Substitutions in a minibinder against the co-chaperone HscB

The binder covered a mostly helical surface of its target, a bacterial homolog of the co-chaperone protein HscB. This surface combined a nonpolar patch, rich in leucine, methionine and aromatic side chains, with a neighbouring loop and a set of arginines and acidic residues.

Target sequence: MAARPPGATHFDVFGLPRTYDVDVAALERQYRELSLKLHPDRFAQAEARERRLSLEQTTALNDASKTLKDPTRRAFYLLKLHGVDLEREDAGAQKDMPLEFLEEVMELREALDEAMDTKDVERARKMATDVETRRKAALQEAVDTLRTLEKGPPVESSVKKASHALGRVRYFTRFLEQVETFEEEMLS

Starting binder, 65 residues: QREERREAFRALQRAFRRAKRRLEESDDDDDDEIREEYDFGKSLLFYFFFNDDAEPVIEALAALQ

Structure prediction before any mutation:
Amino acid sequence: MAARPPGATHFDVFGLPRTYDVDVAALERQYRELSLKLHPDRFAQAEARERRLSLEQTTALNDASKTLKDPTRRAFYLLKLHGVDLEREDAGAQKDMPLEFLEEVMELREALDEAMDTKDVERARKMATDVETRRKAALQEAVDTLRTLEKGPPVESSVKKASHALGRVRYFTRFLEQVETFEEEMLS
Amino acid sequence: QREERREAFRALQRAFRRAKRRLEESDDDDDDEIREEYDFGKSLLFYFFFNDDAEPVIEALAALQ
């Protein structure tokens, strides 16, 4: 694998098209093959500059593999390539979320706080099951929208739609982490 | 602290819902003060939800005293 050129994407590292659909088994095989070619032992006798380049390529390979093999990380990454980076964002991107989502989140947080106050683990687990279903649906909506962007000219409303869906995924993931922490606290 | 965080959240919820009602009842959607209060509450609620960090909410509510 050659040195990563400026502006290269994770897809470029593996020579893949910029699409959501990725053959993960093939990706993992390619990752292993490229990792062997870049292994430090193969450059033990090389100049310092060549060894540094090998390490940079290894880092890029690891980052690309980690992102592309995970369905959720892959979706967020594709949105980033469309100009919206939700993972880096502070409050700015969150201001564009629909009011309906804010109402949904307020209700969920209120119910979770109540369950935690009364130490009602079963209620929290039931909420987690429901939120997991919502998270899966939101991810699917984002994926479907990202796929439409692959097939036609860029559409700002579609990028915004995908952004809203992935914003929901981000919040639901956070919510599920809070339930997990609460469950762990109740076991001790 | 948990009680304090919950009280801050409820106070912010009430403030946001009040601002939302005032905005909906206003004949002039461009009223800067009403819009600004609504936007601030909305941003602060989302910050709280994504970070589970009540500190800016507690600070904002204290400043209203």

Structures and outcomes alike came from computational prediction, and none was measured in an assay.

The nonpolar patch included target residues M97, L99, F101, L102, V105, M106 and Y171. The charged groups included the target's R109, R170 and R174, along with its E110, D113, D117 and E185. The binder met this surface with helix 1 (R2, R6, F9, Q13, F16 and K20), helix 2 (K42, L45, F46, F48, F49 and F50) and the loop residue D52. Throughout, residues numbered 65 or below belong to the binder and higher numbers to the target. Each design was made from, and compared with, the best design so far, which at first was the starting sequence.

1. The first design carried R6W in helix 1, and the predicted effect was neutral. The binder's R6 had formed a salt bridge with target D117, whereas the tryptophan lay against target D113. Either the new contact made up for the lost charge pair, or neither contributed much, as is common for interactions exposed to water. The starting design was retained.

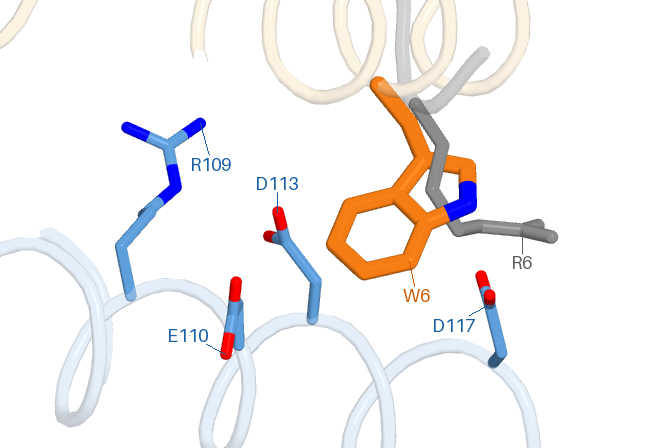
R6W beside target D113 and D117, with the old side chain in gray, the new one in orange and target residues in blue. Throughout, dashed lines are the polar contacts of just the one model drawn; only those that persist from model to model count as bonds in the text.

2. D52E, in the loop after helix 2, was expected to leave affinity about the same. Glutamate kept the negative charge but added a methylene group, and the salt bridge moved from target R109 to target R174. Binder F48 also lost its contact with R109, and binder R5 came close to the like charge of R174. With two arginines within reach, the acid could apparently change partners at little net cost. The substitution was not kept.

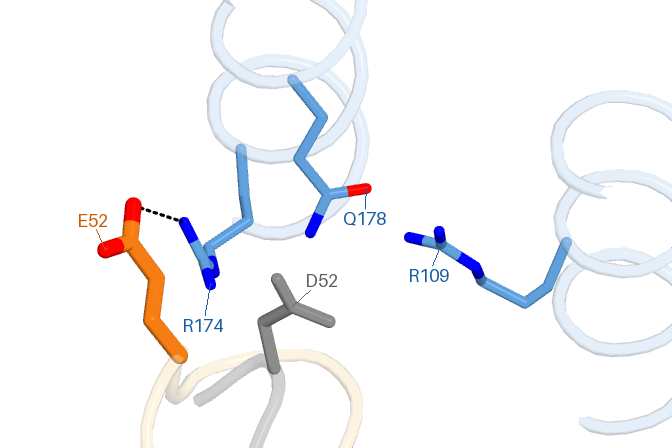
D52E with target residues R109, R174 and Q178.

3. F50L, near the end of helix 2, was expected to enhance affinity greatly. The phenylalanine had rested on target Q94, R170 and Y171. Leucine gave up Q94, kept the other two and made a backbone hydrogen bond to target R174. Elsewhere, binder K42 gained a hydrogen bond to the backbone of target M97, and binder F46 reached Y171. A smaller but still nonpolar side chain probably let helix 2 settle more closely along the target, which would explain gains so far from the substitution itself. This became the best design so far.

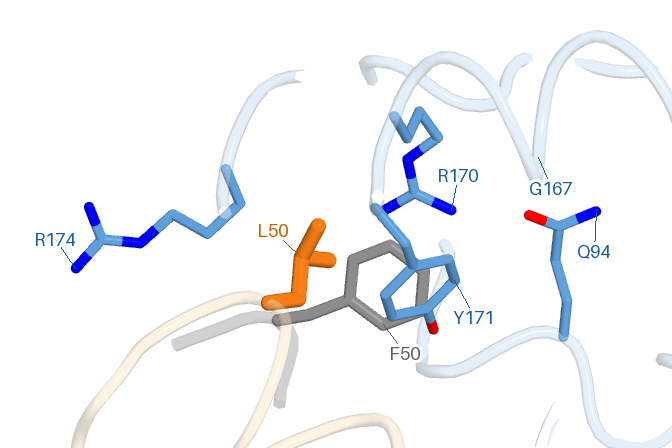
F50L among target Q94, R170, Y171 and R174.

4. With N51T, at the next position of helix 2, predicted affinity was essentially unchanged. Asparagine had only grazed target R174, and threonine did likewise. Binder R5 no longer sat near the like charge of target R109, but that brought no evident benefit. Exchanging small polar residues seemed to matter little at this edge of the interface, and N51 stayed.

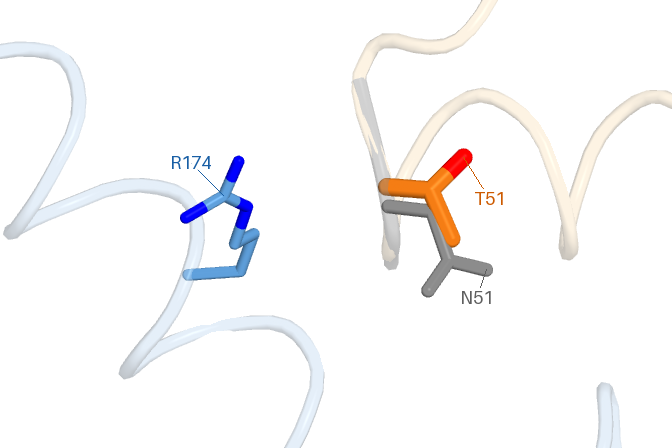
N51T next to target R174.

5. F9L in helix 1 was combined with F46Y in helix 2, and the predicted effect was strongly negative. F9 had lain across target R109 and E110, while leucine reached only R109. F46 had nestled among target A93, M97, F101, L102 and Y171, but tyrosine kept only M97 and L102. Target M106 gained a contact with binder Q13 and lost one with binder L45. The tyrosine hydroxyl may have been hard to accommodate in a largely nonpolar pocket, although the smaller side chain at position 9 could also have been responsible. Neither substitution was carried forward.

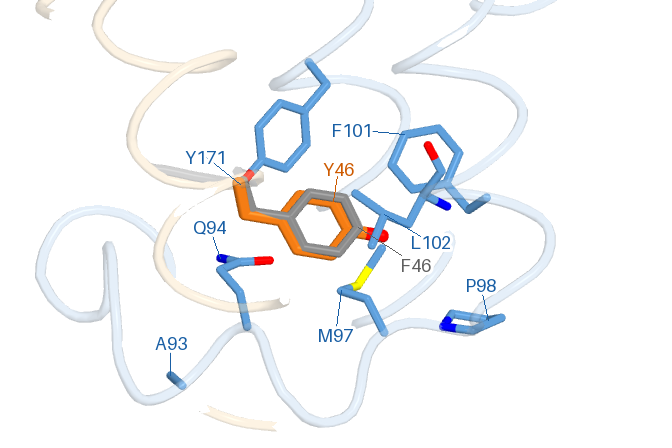
F46Y with the surrounding target residues, including A93, M97, F101, L102 and Y171.

6. The helix 2 substitution F48W was expected to reduce affinity sharply. The phenylalanine had leaned on target R109. With tryptophan, the binder could not be placed reliably on the target, so there were no new contacts to interpret. The larger ring may not have fitted, but the cause remained uncertain. F48 was retained.

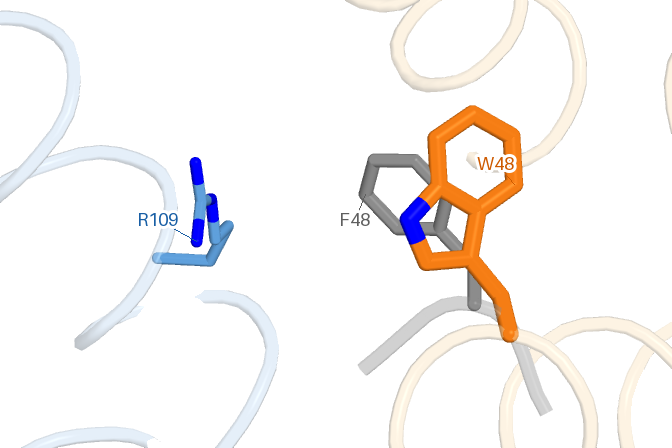
F48W alongside target R109.

7. For S43Y with L50H, both in helix 2, the predicted effect was large and negative. S43 had just brushed A93 and K95 in the target's loop, while L50 had engaged target R170, Y171 and R174. The modelled complex was too uncertain to show what either new residue did. A bulky tyrosine could have crowded the loop, and a polar histidine could have been a poor replacement for leucine, but the two effects could not be separated. Both were dropped.

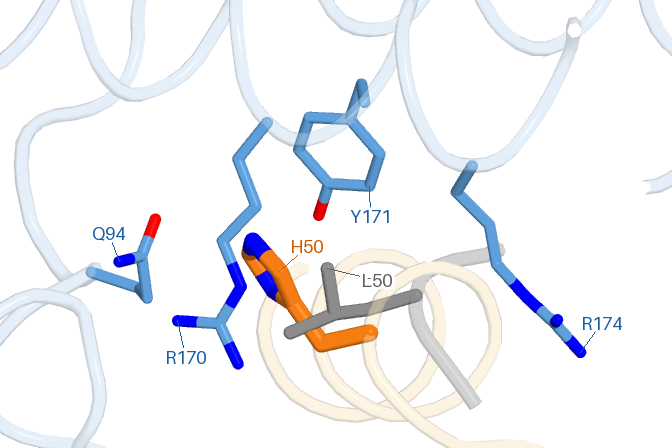
L50H with target Q94, R170, Y171 and R174.

8. Q13N in helix 1, together with D52T in the loop, was expected to reduce affinity substantially. Asparagine preserved the hydrogen bond that Q13 had made to target E110, but the shorter side chain no longer packed against it. Threonine, having no charge, lost the salt bridge to target R109 and only skimmed target R174. Binder F48 also lost contact with R109, and binder F49 with target L102. Unlike D52E, this design left position 52 without any salt bridge, a plausible cost, though Q13N may have shared the blame. The F50L design remained the best so far.

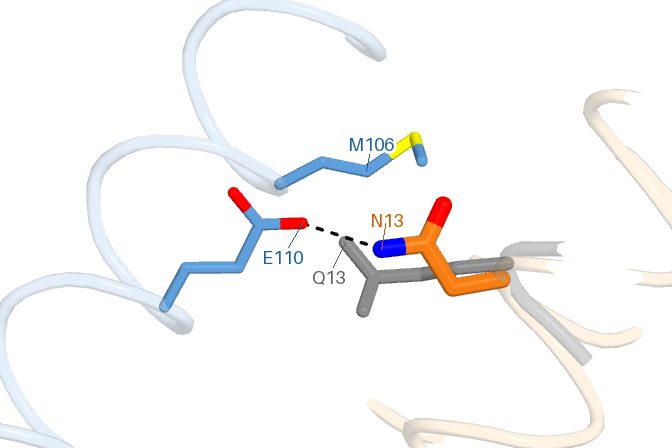
Q13N near target M106 and E110.

9. F49L in helix 2 and A62E in helix 3 were introduced together, with a positive predicted effect. Leucine kept the phenylalanine's contacts with target V105, M106, R109 and Y171, giving up only L102. Binder F9 and Q13 both gained contact with M106, and binder F46 gained a backbone hydrogen bond to Y171. Position 62 had no consistent contact with the target as either alanine or glutamate. The contacts suggested that less bulk at position 49 let its neighbours draw closer, but an indirect contribution from A62E could not be excluded. Both substitutions joined F50L in the best design so far.

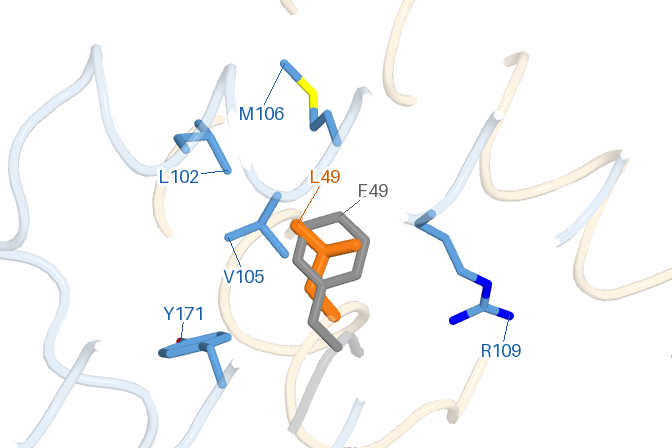
F49L against target L102, V105, M106, R109 and Y171.

10. F46A, in helix 2, was expected to reduce affinity. Alanine retained the contact with target L102 and the backbone hydrogen bond to Y171, but lost the ring's packing against target M97, F101 and Y171. Helix 1 was affected too: binder F16 came away from L102, Q13 stopped packing against target E110, and R17 lost its salt bridge to E110. The ring therefore seemed both to fill a pocket and to steady the rest of the interface, and it was kept.

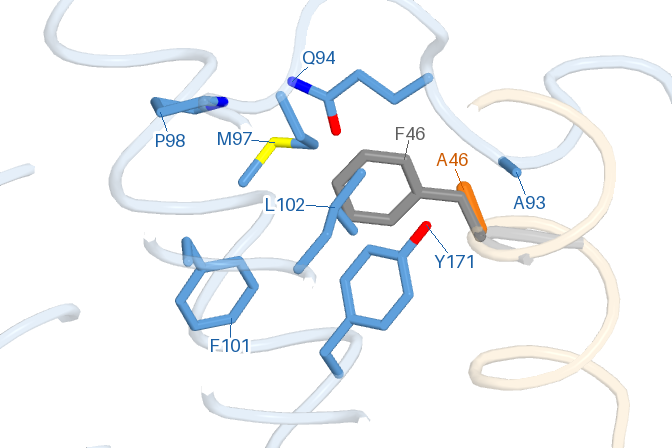
F46A among target residues including M97, F101, L102 and Y171.

11. The predicted effect of K20Q, in helix 1, was negligible. Lysine had rested against target L99, whereas glutamine made only glancing contact with L99 and E103. The lysine had formed no salt bridge with the target, and its packing was apparently dispensable. The best design so far was unchanged.

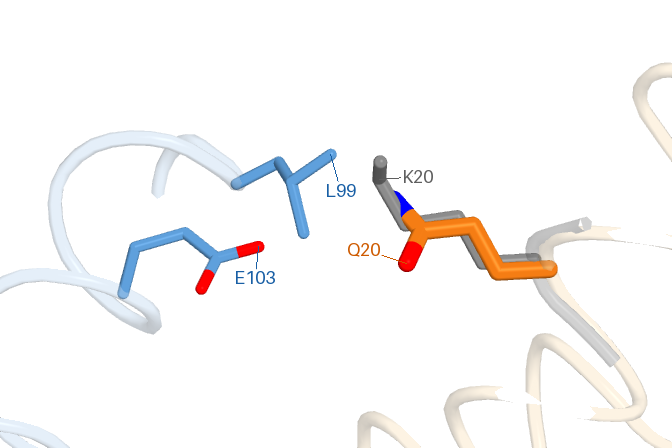
K20Q beside target L99 and E103.

12. Pairing L50S with D52T had a strongly negative predicted effect. Serine kept the backbone hydrogen bond to target R174 but lost leucine's packing against target R170 and Y171. Threonine again gave up the salt bridge to target R109. In addition, binder F46 lost both its packing and its hydrogen bond with Y171, and binder Q13 parted from target M106. The backbone bond alone thus seemed insufficient to hold this end of helix 2 in place. D52T had now appeared in two much poorer designs, but never alone, so its own share was unknown. The pair was discarded.

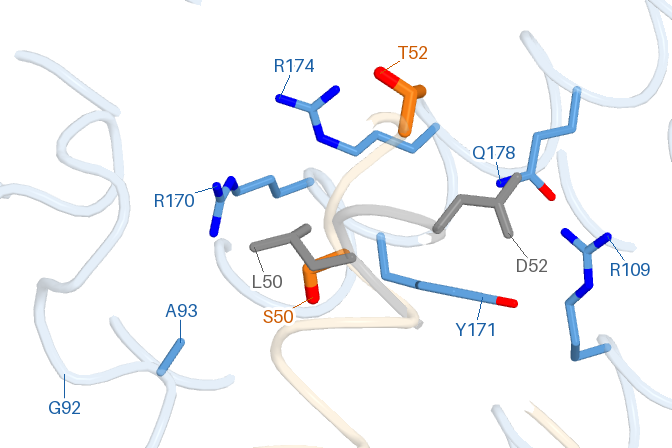
L50S and D52T with target R109, R170, Y171 and R174.

13. Y38E, in helix 2, was expected to reduce affinity. Tyrosine and glutamate each made only marginal contact with target L99, so the contacts did not explain the result. The tyrosine may have supported the binder's own fold, or another acid may have been unfavourable in an already acidic stretch of the binder. Y38 stayed.

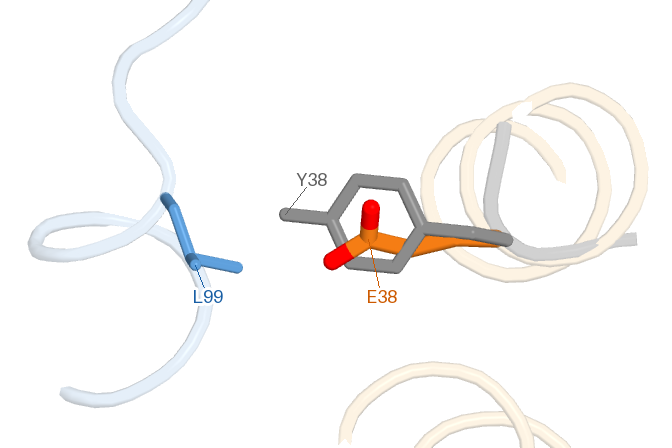
Y38E near target L99.

14. A design with R6K and L50E was expected to reduce affinity greatly. Lysine preserved the packing and salt bridge with target D117 and also touched D113, while binder E3 came near the like charge of D117. Glutamate at position 50 formed salt bridges with target R170 and R174, in place of leucine's packing and backbone hydrogen bond. Binder F46 again lost both of its interactions with target Y171, and binder Q13 its packing against target E110. The new charge pairs probably could not repay the loss of nonpolar contact around Y171, since charged groups are costly to remove from water. This design was set aside.

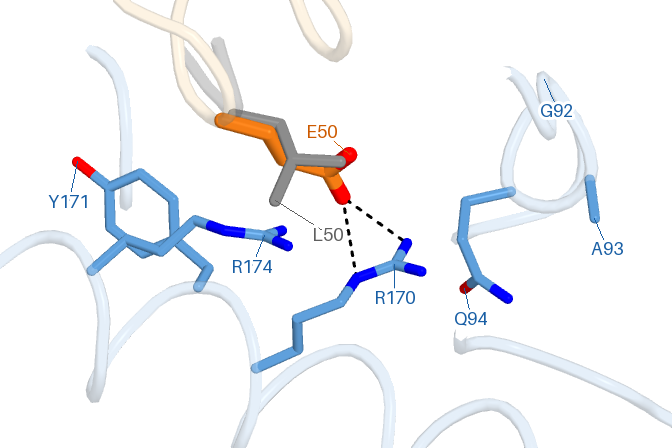
L50E with target residues including R170, Y171 and R174.

15. R2M and F9W, both in helix 1, together had a large negative predicted effect. Methionine lost the arginine's salt bridge to target E185 and found no lasting partner. Tryptophan kept the contacts of F9 with target M106 and R109 but not with E110, and binder L49 lost its hold on M106. The missing charge pair, an oversized ring disturbing its neighbours, or both could have accounted for the result. Neither substitution was adopted.

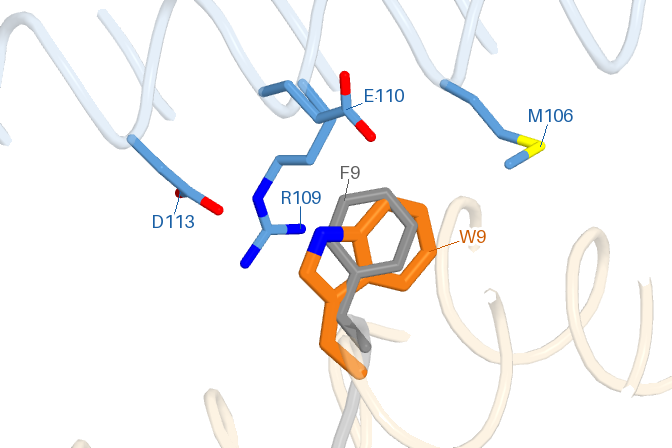
F9W beside target M106, R109, E110 and D113.

16. R6K on its own was expected to make little difference to affinity. Lysine maintained the salt bridge to target D117 while its packing shifted from D117 to D113, and binder E3 again approached D117. This agreed with the tolerance seen for R6W, and it pointed to L50E as the likely cause of the loss in design 14. R6 was retained.

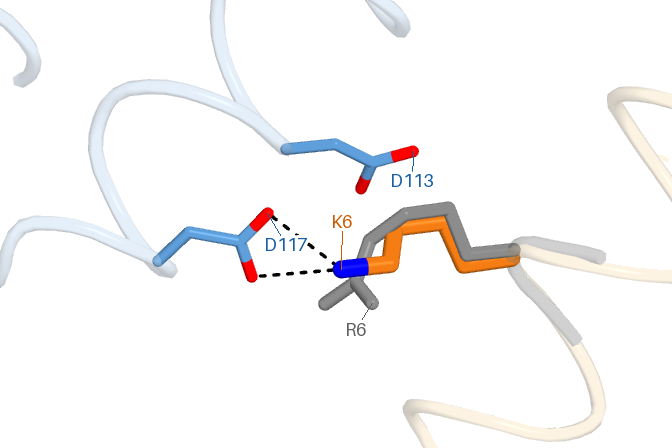
R6K with target D113 and D117.

The best design overall was design 9, which carried F49L, F50L and A62E and was predicted to bind far better than the starting design.

Final sequence: QREERREAFRALQRAFRRAKRRLEESDDDDDDEIREEYDFGKSLLFYFLLNDDAEPVIEALEALQ

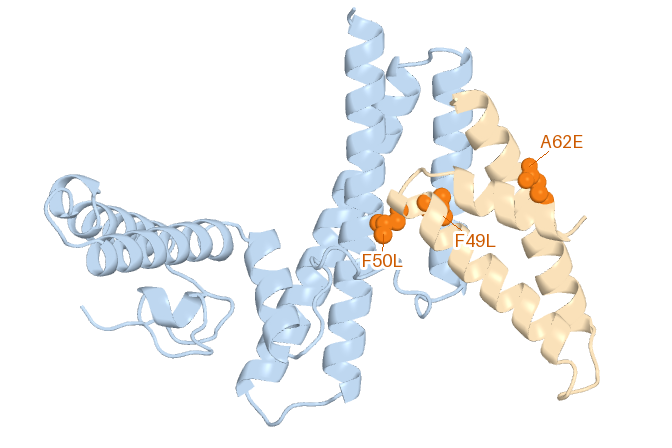
The whole final complex, with the target in pale blue, the binder in pale orange and the side chains that differ from the start as orange spheres.

Taken together, the predictions favoured a closely fitted nonpolar core on binder helix 2. Position 46 did best with phenylalanine, set among target M97, F101, L102 and Y171. Position 50 did best with leucine against target R170 and Y171, the clearest gain from a single substitution. Leucine also suited position 49, over target V105 and M106, although it was tested only alongside A62E. Position 48, beside target R109, favoured phenylalanine over tryptophan. In the confidently modelled final complex, binder F9, F16 and L45 extended this core across target L99, L102 and M106.

Around the core, the favoured designs kept an acid at binder position 52 to pair with a target arginine, Q13 against target E110, and R2 against target E185. The case for these, as for F9, rested on paired substitutions. Binder positions 6, 20 and 51 tolerated the replacements tried. The predictions argued against removing the ring at 46, enlarging it at 48, or replacing Y38 with glutamate. Every design with a polar or charged residue at 50 also fared much worse, even when it gained salt bridges, although each carried a second substitution. Above all, the predictions favoured nonpolar side chains sized to fit around target Y171.